Engineer: The target is the iron transport protein FeoA from Dermacoccus: MIAASRDDANAPKVRPMTTLDLLRPGSHATVVGFDASRCADAVLCRLRELGFREGEQIEVVRRAPMGDPMVFRVCDYELCLRRRDAGAIRVDVL

The starting binder is a nanobody, numbered sequentially along its chain: DVQLQASGGGSVQAGGSLRLSCVASQNIFSNALMGWYRQVPGSQRERVALIWNDAIAIAGSVEGRFTISRDNAKNSIYLQMNNLKPEDSAVYYCRAKRNTEYWGQGTQVTVSS

In silico complex, binder last:
């Protein structure tokens, strides 16, 4: 079994923004956008209604024992989200 | 034309539990954002819990005490309210939003100390 390669992409100065599903518990991040290639516009609309708007701060609280779903704190809400939906949310790690 | 019927409110002592139910007149769960809100007289309606597909949001003031769930076969969502406190007293409304927003008529929850 081979871990994913990070050859030239390991250069830290050009690493693109990550997505919410990749963060570990205890991380803090800011929403910077959405990856439209990962979900339909209706899903993006719902994510915004749940509190994921550009500039919003997120804390990764925990993952379920099987790694999915993930639990976040957004505004004054605790929010449980499947990893596939979290993967549509681009973030800037704090 | 979606109609929502909320039920399950009542009076309970602090520390008690209640379970609210909201039944939709049509099968709308696949694409609807559904949830529970509450309101005391003179205040704005506040969000308590939301559910959409597998996503769930719970207000910090009730986290660890309230749980939202759904039953697609019954076109229903539920709010299990445990360890109730007097400040949880309010009229609880269910809401469904697809393209149009629909509200239930509300169910009163009263928690005495």
């Amino acid at each position: 079994m081979i871990a994913a390669s990070r050859d030239d992409a390991n250069a830290p100065k050009v690493r693109p923004m990550t997505t919410l599903d990749l963060l570990r518990p205890g991380s803090h991040a800011t929403v910077v956008g959405f990856d439209a290639s990962r979900c339909a516009d209706a899903v993006l609309c719902r994510l915004r209604e749940l509190g994921f708007r550009e500039g919003e701060q997120i804390e990764v609280v925990r993952r379920a024992p099987m790694g999915d779903p993930m639990v976040f704190r957004v505004c004054d809400y605790e929010l449980c989200l499947r990893r596939r939906d979290a993967g549509a949310i681009r973030v800037d790690v704090l | 034309d979606v109609q929502l019927q909320a039920s399950g409110g009542g009076s309970v002592q602090a520390g008690g539990s209640l379970r609210l139910s909201c039944v939709a007149s049509q099968n709308i769960f696949s694409n609807a954002l559904m949830g529970w809100y509450r309101q005391v007289p003179g205040s704005q309606r506040e969000r308590v819990a939301l559910i959409w597909n597998d996503a769930i949001a719970i207000a910090g003031s009730v986290e660890g005490r309230f749980t939202i769930s759904r039953d697609n076969a019954k076109n229903s969502i539920y709010l299990q309210m445990n360890n109730l406190k007097p400040e949880d007293s309010a009229v609880y409304y269910c809401r469904a939003k697809r393209n149009t927003e629909y509200w239930g008529q509300g169910t009163q929850v009263t928690v005495s100390s």

How does it sit?

Analyst: Every structure and outcome here is computed, and none is measured. The binder's CDR2 runs along a target strand, with backbone hydrogen bonds from binder I56, I58 and neighboring framework G60 to target C80, E78 and D76. Binder A57 and A59 rest against target L79 and Y77. On a nearby helix, target R46 meets binder L33 and W52 and the backbones of N31, K97 and R98.

Engineer: Is a variant with A57→G, I58→V and A59→Y a predicted improvement or a regression?

Analyst: A regression, and no reliable pose emerges. All three replacements fall in the stretch that pairs with the target strand. Glycine may loosen it, or tyrosine may crowd target Y77, but their effects cannot be separated. The starting design remains the parent.

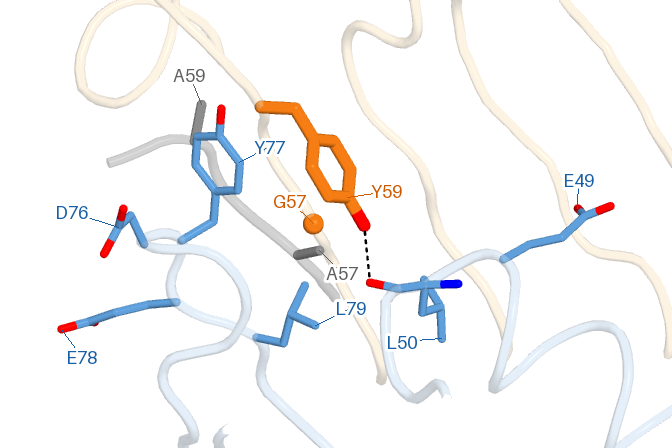
Binder A59→Y and A57→G near target Y77, E78 and L79, with old side chains gray, new ones orange and target residues blue. The close-ups each come from a single predicted structure, whose polar contacts are dashed; only those that persist from model to model count as bonds in the text.

Engineer: Does N53→R gain or lose predicted affinity?

Analyst: It gains, and this variant becomes the parent. The asparagine in CDR2 has no steady target contact, while the arginine comes near target R84. Like charges normally repel, so the contacts do not explain the gain.

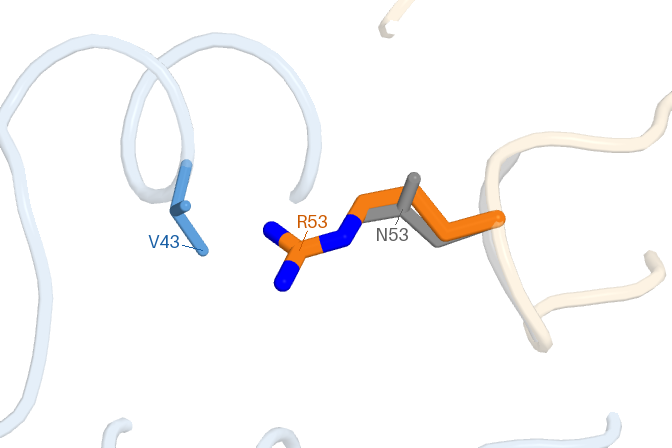
Binder N53→R with target V43.

Engineer: How would binding shift with D54→E and A59→L?

Analyst: It is predicted to strengthen greatly, and both carry forward. Binder E54 keeps aspartate's salt bridges to target R82 and R84, and L59 rests on target Y77 as alanine does. Binder R47 adds a hydrogen bond to the backbone of target L50. Glutamate's longer reach or leucine's larger nonpolar surface could help, though neither is tested alone.

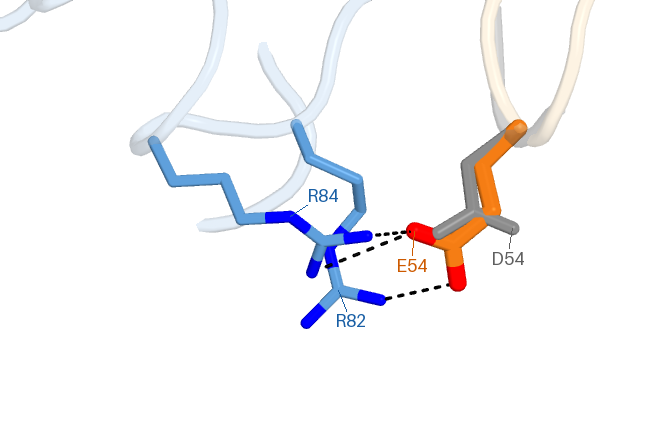
Binder D54→E with target R82 and R84.

Engineer: Does W52→F tend to improve or spoil modelled binding?

Analyst: Neither, so the parent stays. Phenylalanine lies against target V43 and R46 just as tryptophan does, and binder L33 picks up contact with target L50. This CDR2 position apparently does not need tryptophan's larger ring system.

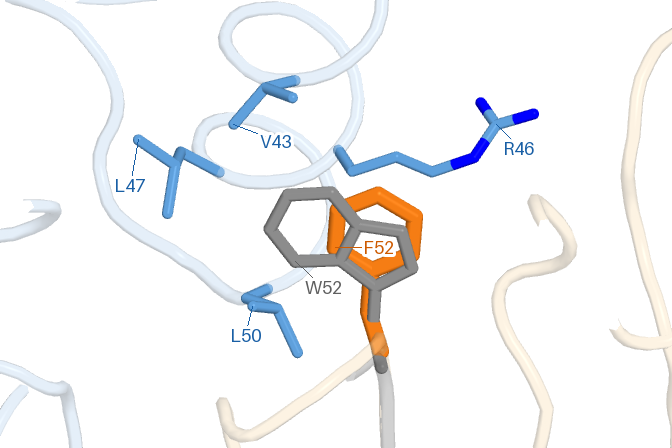
Binder W52→F with target V43, R46 and L50.

Engineer: Is L33→Y with I56→N a computed step forward or back?

Analyst: A step back. In CDR1, tyrosine keeps leucine's contacts with target R46 and E49 and adds a hydrogen bond to the E49 backbone. Binder N56 retains the backbone bond to target C80. However, binder K97 loses its backbone bond to target R46, and binder R53 sits near the like-charged target R84. The ring may disturb the fit around R46.

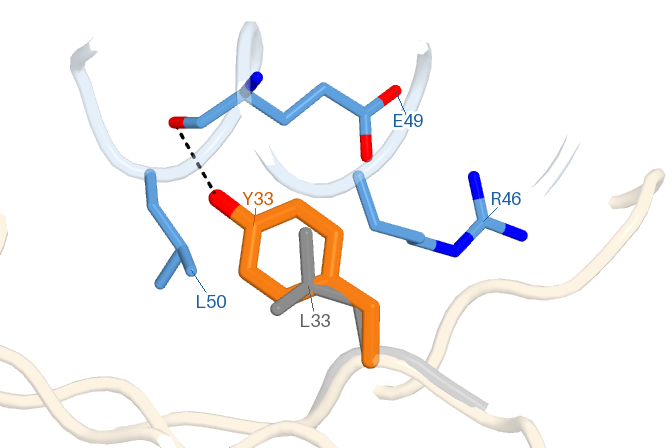
Binder L33→Y with target R46, E49 and L50.

Engineer: Is affinity expected to rise or fall with L33→F and L50→H?

Analyst: It is expected to fall. Binder F33 touches target R46, E49 and L50, but the more polar histidine gives up the contact between binder L50 and target L50. Binder K97 again loses its backbone bond to target R46. Either loss could account for the result.

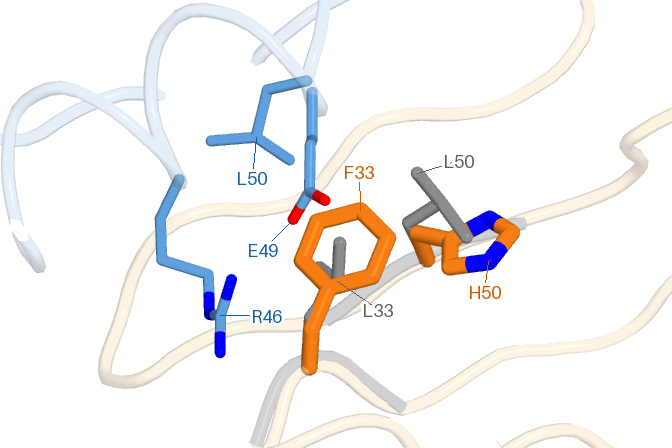
Binder L33→F and L50→H with target R46, E49 and L50.

Engineer: What would L33→G, L59→I and K97→A do to binding?

Analyst: They are predicted to weaken it sharply, leaving no dependable pose. Glycine removes the side chain that meets target R46 and E49, alanine cannot form lysine's salt bridge to E49, and isoleucine changes the shape facing target Y77. No single replacement can be blamed.

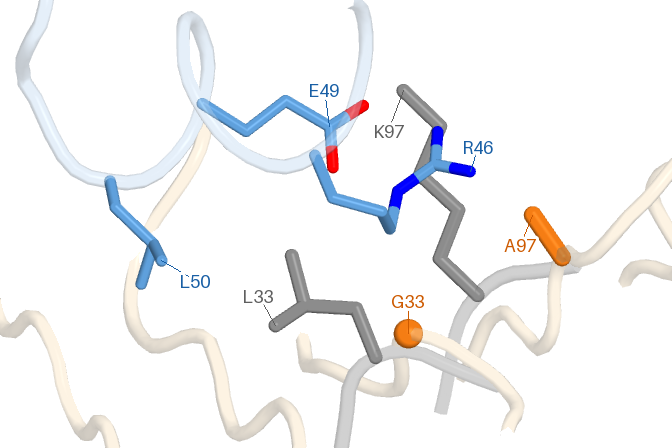
Binder L33→G and K97→A with target R46, E49 and L50.

Engineer: Does R98→S help or harm predicted binding?

Analyst: It seems to do neither, and the parent keeps arginine. This CDR3 residue bonds to target R46 through its backbone, which serine does equally well.

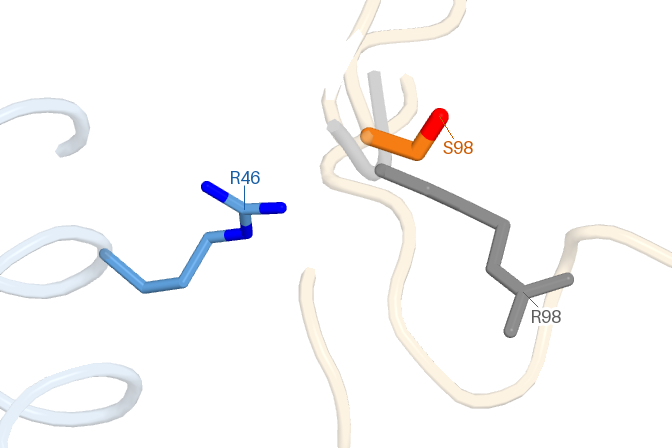
Binder R98→S with target R46.

Engineer: Is the variant with L33→W, I56→L and A57→L an improvement or a regression in the model?

Analyst: A regression. Binder L57 reaches target F52 and Y77 as well as alanine's partner L79, and L56 keeps the backbone bond to target C80. Binder W33 touches target R46 but loses E49. This is another aromatic at position 33 in a variant that fares worse, though always in company with other replacements.

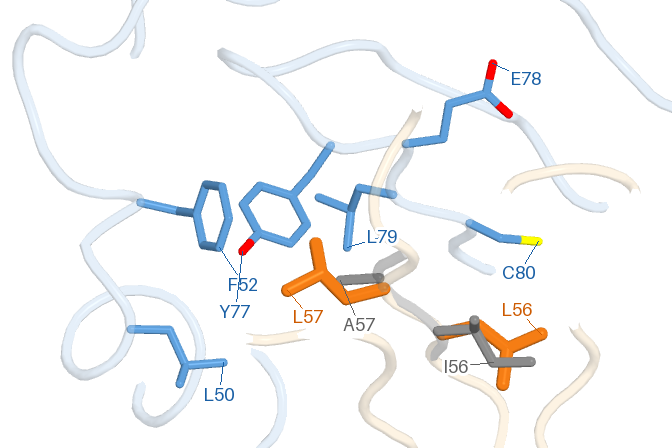
Binder A57→L and I56→L with target F52, Y77, L79 and C80.

Engineer: Do M34→A and A57→L gain or lose computed affinity?

Analyst: They gain, giving a new parent. Binder L57 contacts target L50, Y77 and L79, where alanine reaches only L79. Binder position 34 has no steady target contact either way, and binder R47 loses its bond to the target L50 backbone. Better filling of this hydrophobic patch is the likely reason, although an indirect effect of M34→A remains possible.

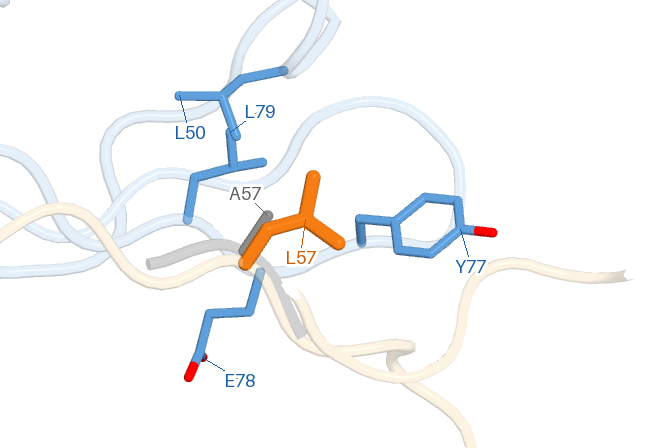
Binder A57→L with target L50, Y77 and L79.

Engineer: How would binding shift with R98→S on this parent?

Analyst: It would probably not shift, according to the prediction. The backbone bond to target R46 again survives, suggesting that the side chain contributes little. The parent is unchanged.

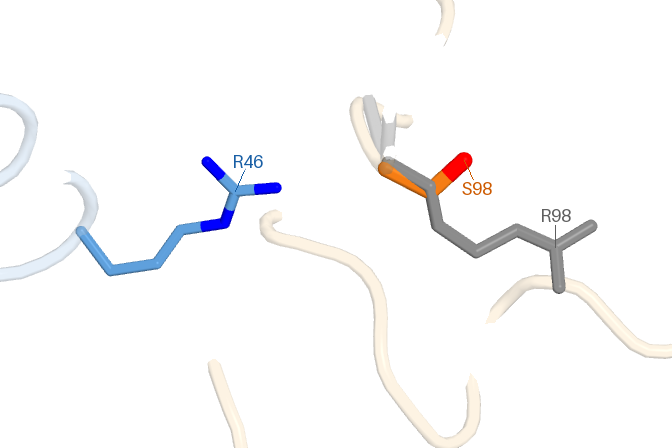
Binder R98→S with target R46.

Engineer: Do L33→F and L57→F tend to improve or spoil modelled binding?

Analyst: They spoil it badly, and the binder finds no convincing placement. Binder L33 lies against the target helix, and L57 against target L50, Y77 and L79. An earlier variant with F33 still holds a pose, so the rigid ring at 57 may be too bulky, alone or in combination.

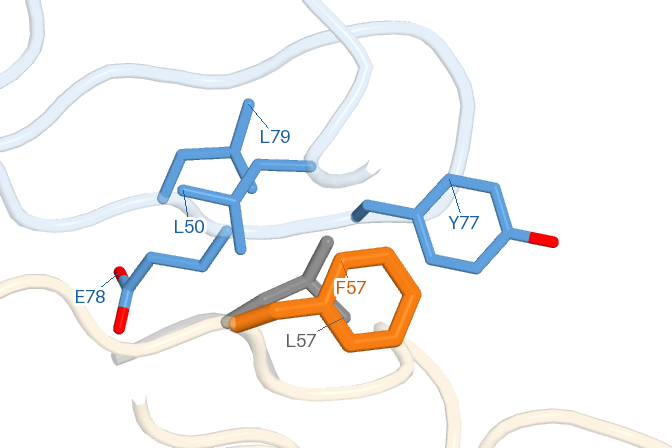
Binder L57→F with target L50, Y77 and L79.

Engineer: Is K97→D predicted to be better or worse than the parent?

Analyst: Neither; it performs on par and is not adopted. Lysine's salt bridge to target E49 gives way to one between aspartate and target R46, and the backbone bond to R46 persists. The aspartate also sits near the like-charged E49, while binder E63 gains a salt bridge to target R62. These changes may roughly cancel.

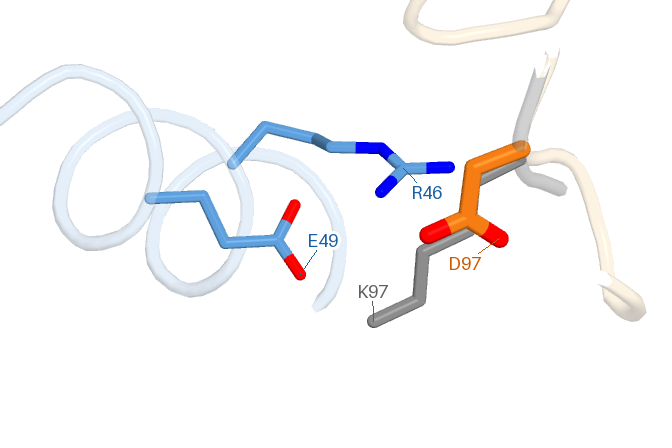
Binder K97→D with target R46 and E49.

Engineer: Do R53→K, I58→N and L59→F raise or lower expected affinity?

Analyst: They lower it greatly, and the pose moves. Binder K53 rests on target V43, which arginine only grazes, and F59 still meets target Y77. Binder N58 keeps the backbone bond to target E78 but loses isoleucine's packing there. Binder L33 loses target E49, and binder R47 loses hydrogen bonds to E49 and Y77. The replacements along the strand may unsettle the wider interface.

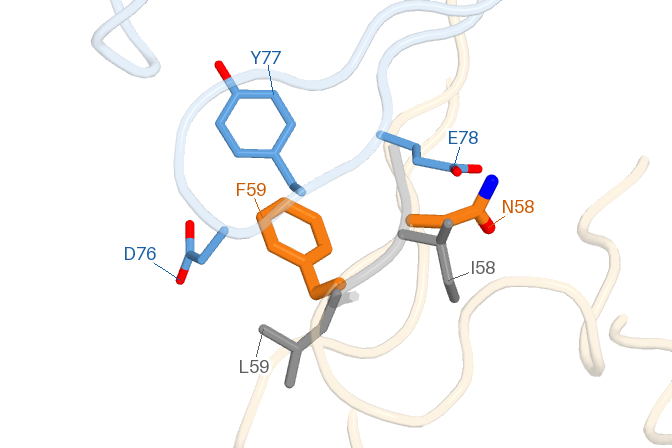
Binder I58→N and L59→F with target D76, Y77 and E78.

Engineer: How would binding respond to L59→V and R98→K?

Analyst: It is predicted to weaken severely, with no trustworthy pose. Since binder position 98 tolerates serine, suspicion falls on V59. Valine is shorter than leucine and branches next to the backbone, which may fit poorly against target Y77, but it is not tested alone.

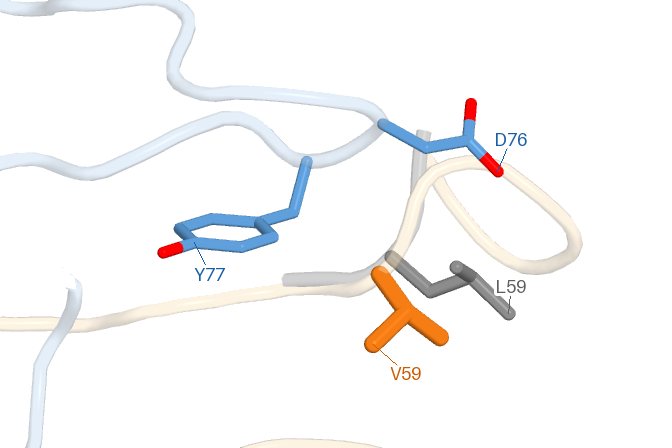
Binder L59→V with target D76 and Y77.

Engineer: Do L57→N and I58→P help or hurt in the prediction?

Analyst: They hurt greatly, and the binder shifts. Polar N57 leaves target L50, Y77 and L79 and only brushes C80. Proline has no backbone NH to donate, and the bond from binder position 58 to target E78 disappears. Binder G60 loses its bond to target D76, and binder L59 moves from target Y77 to V71. The strand pairing appears to come partly undone.

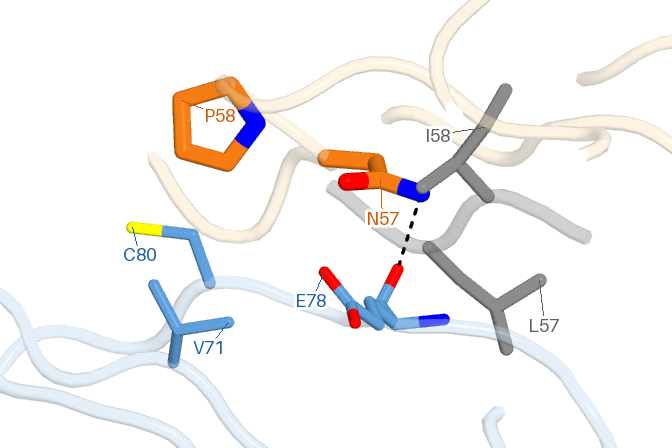
Binder L57→N and I58→P with target V71, E78 and C80, the old binder overlaid on the new pose.

Engineer: Is W52→M with K97→D and R98→S a predicted improvement or a regression?

Analyst: An improvement, and all three carry forward. Binder M52 adds target A42 to tryptophan's V43 and R46. Binder D97 packs against target R46 and forms a salt bridge with it, while D97 and S98 both keep their backbone bonds to it. Binder R53 gains a salt bridge to target D41, although binder L33 and R47 lose contact with target E49. Each CDR3 replacement is neutral alone, so the gain may come from flexible methionine fitting the helix or from the combination.

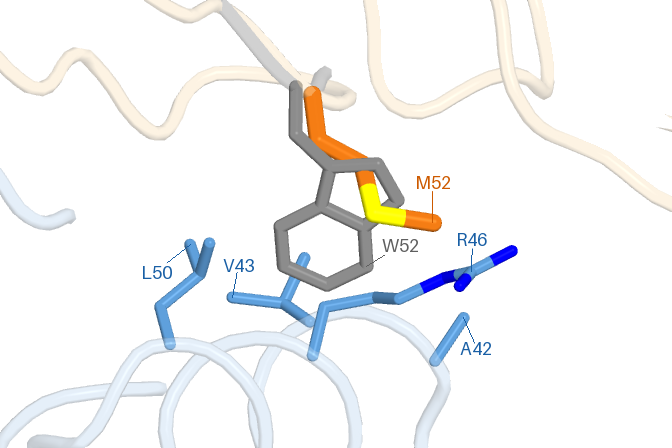
Binder W52→M with target A42, V43, R46 and L50.

Engineer: Do L33→K and I56→K gain or lose modelled affinity?

Analyst: They lose heavily, with no credible pose, so the parent stands. Binder L33 contacts target R46 and L50, while I56 bonds to the target C80 backbone. Lysine at 33 would put positive charge beside an arginine and a hydrophobic residue, a plausible problem, but K56 may contribute too.

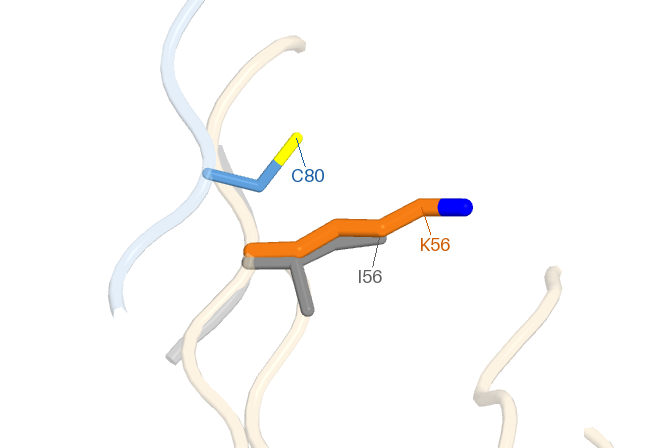
Binder I56→K with target C80.

Engineer: Which design is best overall?

Analyst: The one carrying M34→A, W52→M, N53→R, D54→E, A57→L, A59→L, K97→D and R98→S: DVQLQASGGGSVQAGGSLRLSCVASQNIFSNALAGWYRQVPGSQRERVALIMREAILILGSVEGRFTISRDNAKNSIYLQMNNLKPEDSAVYYCRADSNTEYWGQGTQVTVSS

Its interface is confidently modelled, and its predicted binding is far better than the starting design's.

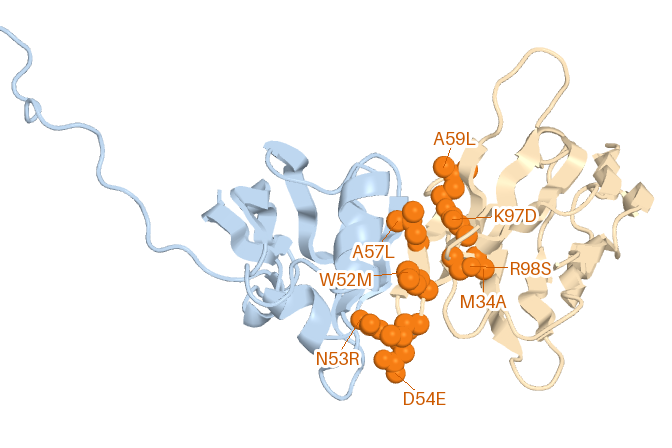
The final complex, with the target pale blue, the binder pale orange and side chains that differ from the start as orange spheres.

Engineer: What does this target want from a binder?

Analyst: The predictions favor backbone pairing from binder positions 56, 58 and 60 to target C80, E78 and D76, with isoleucine retained at 56 and 58. They favor leucine at binder 57, against target F52, Y77 and L79, and at 59, against Y77. Binder R47 also holds target Y77.

On the helix, they favor leucine at binder 33 and 50 and a nonpolar residue at 52, with methionine in the best combination. Binder 97 and 98 hold target R46 through their backbones and tolerate quite different side chains. Around this core, binder R53 pairs with target D41 and D85, binder E54 with target R82, and binder D97 with target R46.

The predictions discourage aromatics, glycine or lysine at binder 33, glycine, asparagine or phenylalanine at 57, proline or asparagine at 58, and aromatic or beta-branched residues at 59. Those warnings come from combined replacements, so each is tentative. The overall preference is for medium-sized hydrophobic side chains around intact strand pairing, with complementary charges at the edges.